# Recognition of a putative sulfur carrier protein by an antibody Fv

The target was a putative sulfur carrier protein from Gammaproteobacteria, or possibly one domain of it.

Target sequence: MSTIQVELPAALQPLADGAAVMALDGTSVGDALAALQARHLAVGQRILTRGGALREHVNIFLDEDDVRALAGLETPLAGYRRMTIVPSVAGG

The site combined helical residues Q37, A38, L41 and Q45 with loop residues T49 to A53, R55, E56, L73 and E74. The binder was an antibody Fv.

Starting Fv: VH: QVQLQQSGAELMKPGASVKISCKATGYTFTDYLMEWVKQRPGHGLEWIGEIYPGAGDTHYNEKFKGKATFTADKSSNTAYMQLSSLTSEDSAVYYCARRSLGGGYRPTYWGQGTSVTVSS VL: DIKMTQSPSSMYASLGERVTITCKASQDISKYLNWFQQKPGKSPKTLIYRADRLADGVPSRFSGSGSGQDYSLTISSLEYEDMGIYYCLQLYDDTFTFGSGTKLEIK

Folding the sequences together gives this model.
């Protein structure tokens, strides 16, 4: 079980009551995102599909590492300090 | 033990509405999604949509918009699906099923099913 | 919507046989696929989630595999209690879709 500082892009902050950063607990990236969705459903809906897959236009970094180059949502949080959620250019 | 107990079979006339209940026990009702699924002989399984009782948010398969309406009663841990303007095409077994939020990858748990028969 | 093509639609197999059922998605679904078993007169039961993870209480003779668009459910040694209809379900996008089902009968 690890605590990770999750940084939200400006576009998602209004959906999180204005928070730019929050601490979330979990073993994996997916666990932390489930906790995020439970706290702020609308933020989670922008990041994950209803089935829980990471949306194609959203990238997640643990510190400097792109989770898609690791184990995706199953990537362990242990050893990381920050999770950054970065939208790519959707539709263009 | 997770249990989803659905209401009993319904015999309905065309044009009527029916409301199916799904009572949840063995877990925190507001922490999980509730799915609704239709099963007709010869048509397999169709996903109708879902409700998140914790926030009241609903999402419908486009095919069932205007047909199905989901509600949830947090005080009784019961989810409901109402089907409106019933036709013979609505005759089916309907299931509720629990699913986890996010990427939790938790297995789906199913209710026992509710048979709806629409006849003149 | 993502189309799920399940095959075969029905099959007969002998006790102790290895049985394989397949689902093909119309696009990459990144292992967001569940397998369900429905015995006669019963509700569906989750066998496999996330393509290859065995649900609690499911016998180890069941396994799932696959990635991308192509997925399989395998029963390593068929038992009489395994008769029923098997369904896949994709949960990758925002509208979930089932395969058409495979009816498994013991000869």

The prefixes H: and L: mark the heavy and light chains, each numbered sequentially, and target residues carry no prefix. Each design was made from and compared with the incumbent, the best design so far. All structures and effects described here are model predictions, untested by experiment.

## The helix and the loop around R50

The first design combined H:Y52R and L:D94E. H:Y52 had packed against L41, while L:D94 had lain against R50, hydrogen-bonded to its backbone and formed a salt bridge with R55. The pair was predicted to be strongly deleterious, and no reliable complex emerged. Arginine may have suited the leucine surface poorly, or glutamate may have been too long to keep the aspartate's bonds.

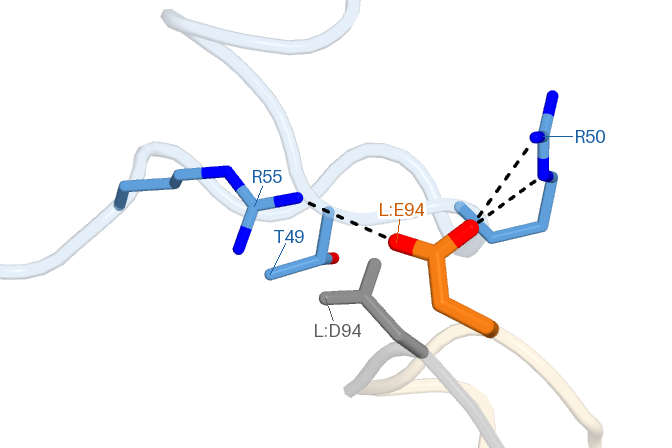
L:D94E near T49, R50 and R55, with the old side chain in gray, the new one in orange and target residues in blue. Here and below, any dashes link polar atoms that lie close in one sampled model; the description keeps to bonds found in a majority of the models.

Next came H:A55N, H:L101P and H:G102F. H:A55 had grazed L41, H:L101 had rested on Q37 and A38, and the backbone of H:G102 had hydrogen-bonded to Q37. Predicted binding was greatly reduced, with no dependable pose. Proline and a bulky ring in succession may have distorted CDR-H3, although no replacement was tested alone.

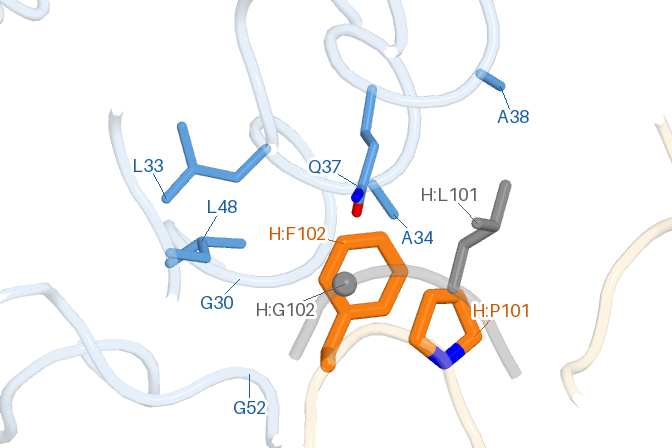
H:L101P and H:G102F near target residues including A34, Q37 and A38.

H:Y105V, at a residue that had packed on E74, was paired with L:D94M, at the aspartate holding R50 and R55. The combination was computed to be highly unfavorable and could not be placed confidently. Methionine could not form the salt bridge, and valine offered less packing surface, so either might have contributed.

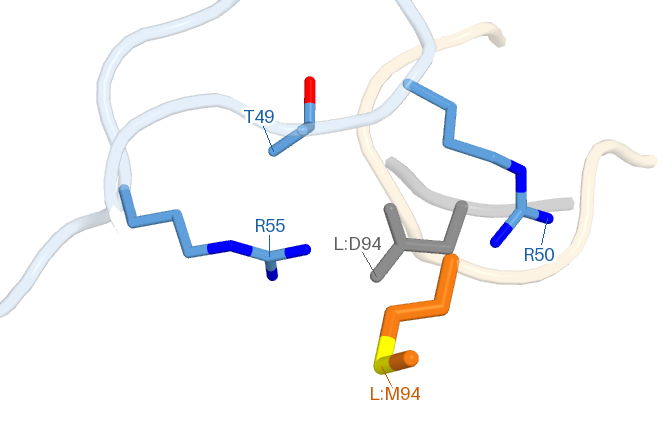
L:D94M beside T49, R50 and R55.

Another design carried H:H59T and L:Y32N. H:H59 had packed on and hydrogen-bonded to R50, and L:Y32 had covered G51, G52 and A53 while bonding to the G52 backbone. These replacements were predicted to impair binding. H:T59 kept only the packing, and L:N32 touched and bonded to T49 instead. L:Y92 lost its contacts with T49 and A53, L:D94 lost its bond to the R50 backbone, and like charges approached each other (H:R99 and R50, L:D28 and E56). The smaller side chains apparently let the interface slip.

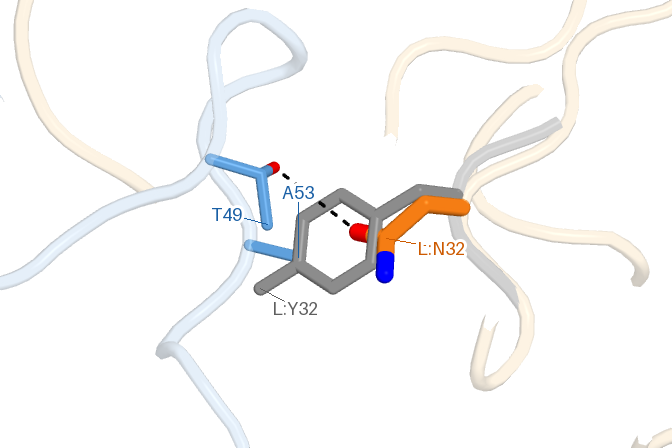
L:Y32N near T49 and A53, with the old binder superposed on the new pose.

## The glycine turn and its surroundings

H:G102N, L:Y32D and L:R53V altered residues that had respectively bonded to Q37, covered the G51–G52 turn and formed a salt bridge with E74. Together they were predicted to be severely damaging, leaving no credible pose. One plausible cause was the loss of the tyrosine ring, since glycines expose a flat stretch of backbone that suits aromatic packing.

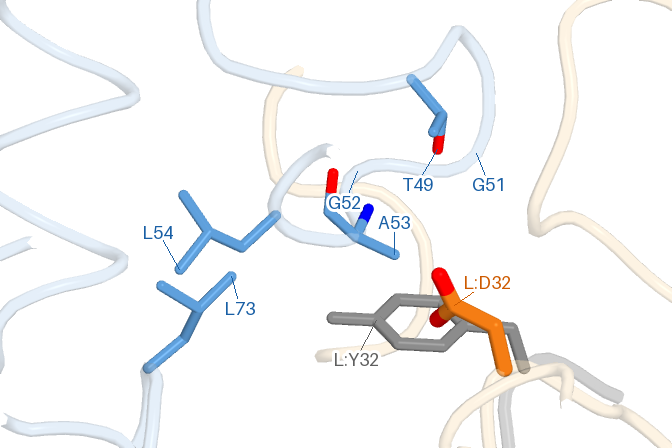
L:Y32D near target residues including G51, G52 and A53.

The following design introduced H:R99I, H:G103D and L:L91I. H:R99 had hydrogen-bonded to the R50 backbone. H:G103 had brushed G30, L48 and G52, and L:L91 had brushed T49, G51 and G52. Predicted binding fell sharply, and the pose was uncertain. Isoleucine could not supply the arginine's hydrogen bond, and the other replacements may have crowded the turn.

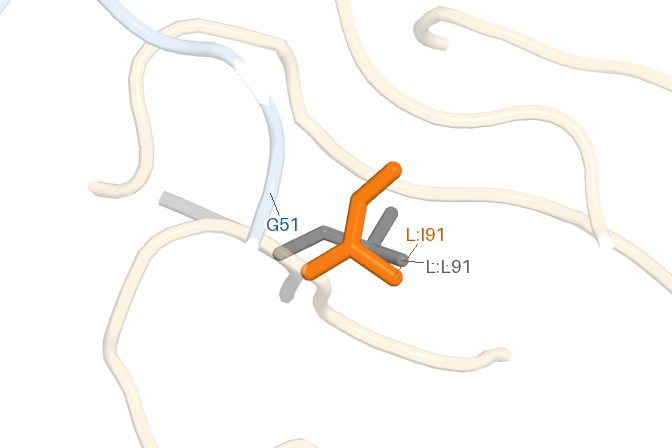
L:L91I beside G51.

L:D94W on its own exchanged the partner of R50 and R55 for a large aromatic residue. It was computed to be very unfavorable, yielding no trustworthy complex. A single change here was thus enough, probably because the site needed a compact carboxylate, as the earlier glutamate and methionine designs had also suggested.

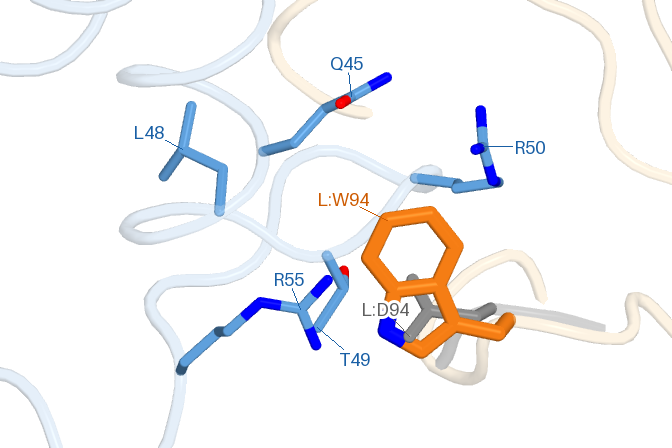
L:D94W near T49, R50 and R55, with the variant superposed on the earlier pose.

## CDR-H3 and the E74 edge

H:S100E was combined with H:G103S. H:S100 had made no persistent target contact, and H:G103 had only skimmed G30, L48 and G52. The pair was predicted to be beneficial, and this design became the incumbent. H:E100 remained out of steady contact and H:S103 merely grazed G52, so their contacts did not explain the gain.

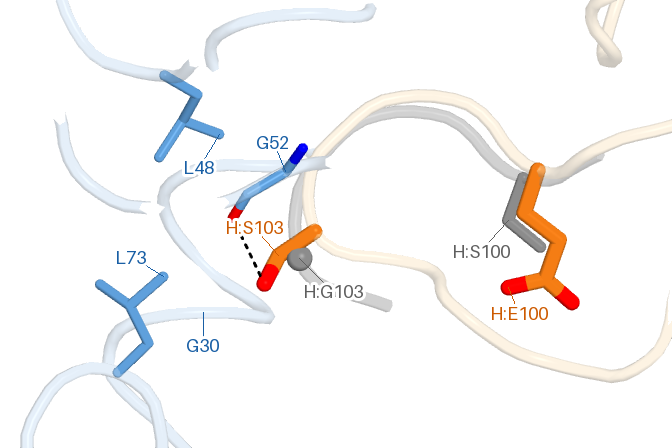
H:S100E and H:G103S, shown with G30, L48, G52 and L73.

H:S103G then restored glycine in place of the serine that had grazed G52. Predicted binding was essentially unchanged, and the incumbent kept its serine. The glycine lightly touched G30 and G52, and H:Y105 packed on E74. By inference, the preceding gain owed more to H:E100, perhaps through loop shape or overall charge.

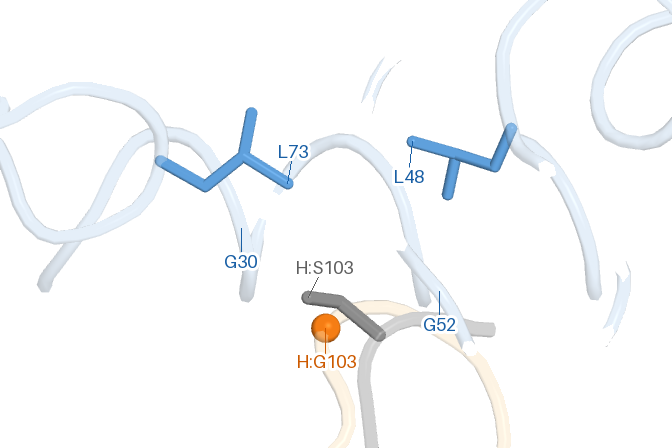
H:S103G, shown with G30, L48, G52 and L73.

L:R53N replaced the arginine that had paired with E74. The change was predicted to be neutral and was not carried forward. Asparagine made no lasting target contact, suggesting that this salt bridge contributed little, as is common for exposed ion pairs.

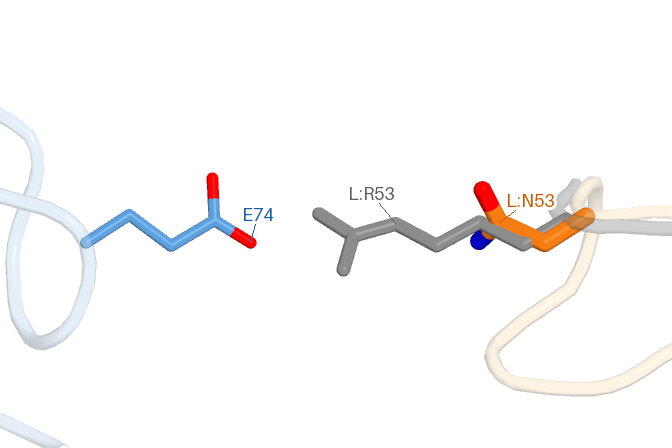
L:R53N beside E74.

H:D57G, H:L101I and H:G102L were made together. In the incumbent, H:D57 had packed on L41, hydrogen-bonded to Q45 and formed a salt bridge with R50. H:L101 had lain on Q37 and A38, and H:G102 had made only glancing contacts. The set was predicted to be highly deleterious. H:G57 lost steady contact, H:I101 only brushed the helix and loop, H:L102 packed on G30, A34 and G52, and L:Y92 lost its bond to E56. The new packing apparently could not offset these losses.

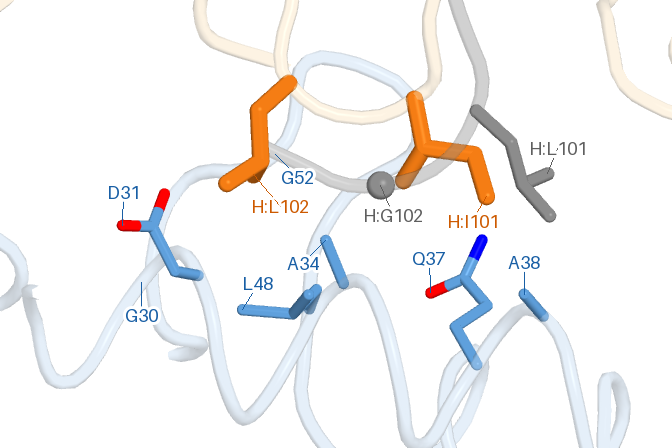
H:L101I and H:G102L near G30, A34, Q37, A38 and G52, with the old binder superposed on the new pose.

H:R99V and L:R53T replaced the arginines that had engaged the R50 backbone and E74. They were predicted to impair binding severely, and no convincing pose remained. Because asparagine had been tolerated at L:53, H:R99V was the likelier cause. Like isoleucine before it, valine had no side-chain hydrogen-bond donor.

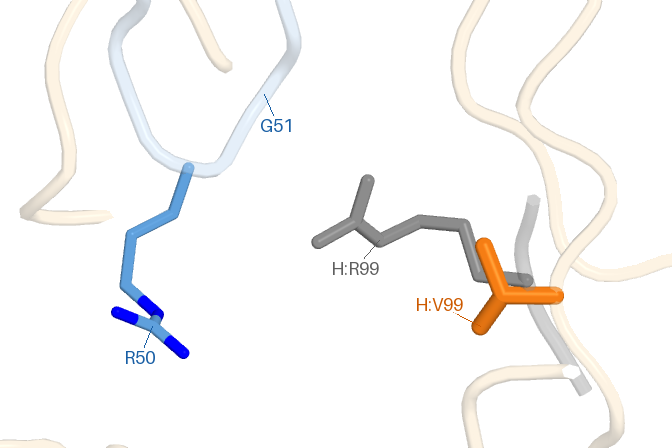
H:R99V near R50 and G51, with the variant superposed on the earlier pose.

## CDR-L3 and the periphery

L:D93N turned an acid that had lightly touched T49, R50 and G51 into an amide. The replacement was computed to be favorable and gave a new incumbent. The same faint contacts persisted, leaving the cause unclear. Removing a charge next to L:D94 may have eased local repulsion or the cost of shedding water.

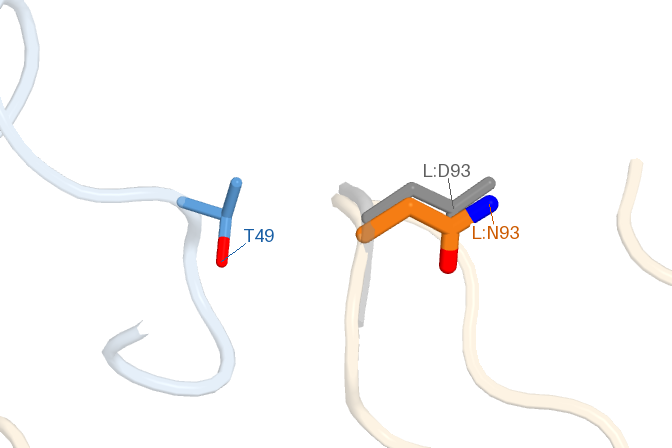
L:D93N beside T49.

H:G54K added a long, basic side chain at a position that had lacked steady target contact. It was predicted to be tolerated, with no clear gain, and the incumbent stood. The lysine also stayed clear of the target, which probably explained the lack of effect.

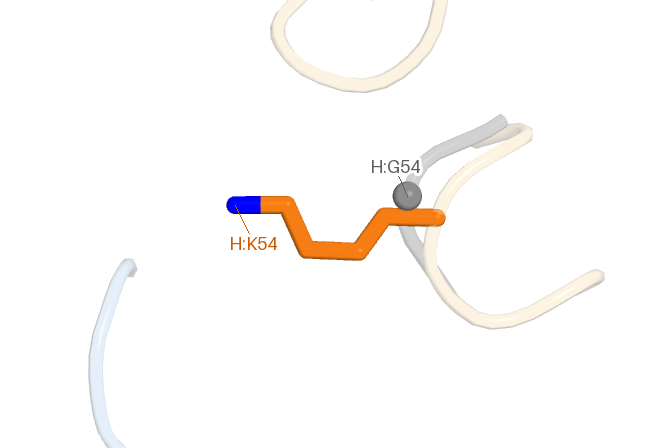
H:G54K, with no target residue close enough to be drawn.

H:M34I, H:R106Y and L:R53K followed. Neither heavy-chain residue had held the target steadily, whereas L:R53 had paired with E74. Predicted binding was improved, and all three entered the incumbent. H:I34 and H:Y106 remained without steady contact, and L:K53 only grazed E74. Any benefit was presumably indirect, perhaps through support of the heavy-chain loops.

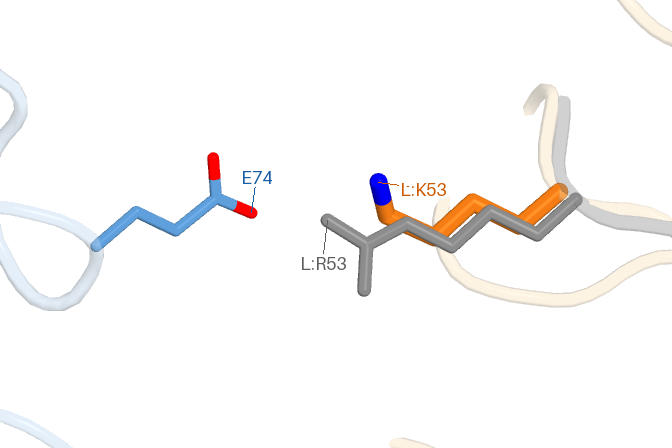
L:R53K beside E74.

L:Y92R was paired with L:D94Y. L:Y92 had packed on A53 and hydrogen-bonded to E56 and, through its backbone, to T49, while L:D94 had held R50 and R55. The pair was predicted to be very damaging and produced no reliable pose. Losing the aspartate could have been sufficient, so the cost of L:Y92R remained unresolved.

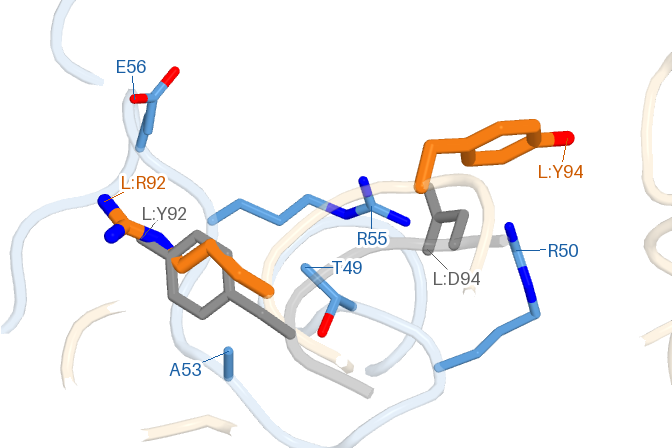
L:Y92R and L:D94Y near T49, R50, A53, R55 and E56.

L:K53R returned arginine to the position where lysine had grazed E74. It was predicted to be neutral, and lysine was retained. The salt bridge re-formed without evident benefit, which pointed to H:M34I, H:R106Y or both as the source of the earlier gain.

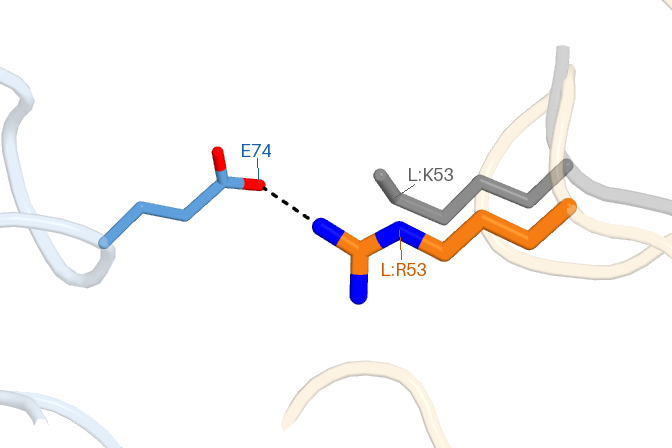
L:K53R beside E74.

## The interface as a whole

The best design carried H:M34I, H:S100E, H:G103S, H:R106Y, L:R53K and L:D93N. Its predicted binding was greatly improved over the start, and its interface was modelled with confidence.

Final Fv: VH: QVQLQQSGAELMKPGASVKISCKATGYTFTDYLIEWVKQRPGHGLEWIGEIYPGAGDTHYNEKFKGKATFTADKSSNTAYMQLSSLTSEDSAVYYCARRELGSGYYPTYWGQGTSVTVSS VL: DIKMTQSPSSMYASLGERVTITCKASQDISKYLNWFQQKPGKSPKTLIYRADKLADGVPSRFSGSGSGQDYSLTISSLEYEDMGIYYCLQLYNDTFTFGSGTKLEIK

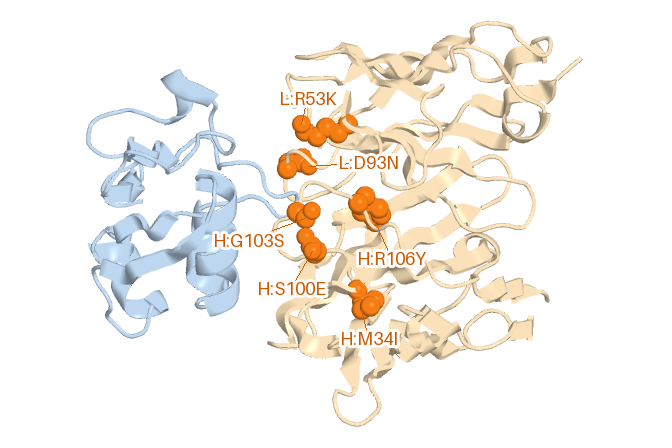
The final complex, with the target in pale blue, the binder in pale orange and side chains that differ from the start as orange spheres.

The predictions favored a binder that enclosed the loop around R50. The acids H:E50 and H:D57 paired with that arginine, H:H59 and L:F96 packed on it, and H:R99 and L:D94 bonded to its backbone. The evidence was clearest for a short acid at L:94, which also paired with R55, and more indirect for a long hydrogen-bond donor at H:99.

Aromatic rings at L:Y32 and L:Y92 covered G51 to A53, with L:L91 and the H:G104 backbone also meeting G51. On the helix, H:Y52 and H:L101 supplied nonpolar packing against L41. E74 paired with the light chain's L:R50 in the final model, and L:53 accepted arginine, lysine or asparagine.

Designs that replaced L:D94, put a branched hydrophobic residue at H:99, shrank L:Y32 or enlarged H:G102 all fared worse, although only L:D94W was tested alone. The predictions favored preserving this core and making changes around it, such as a neutral amide at L:93 and replacements in heavy-chain loop positions that did not themselves hold the target.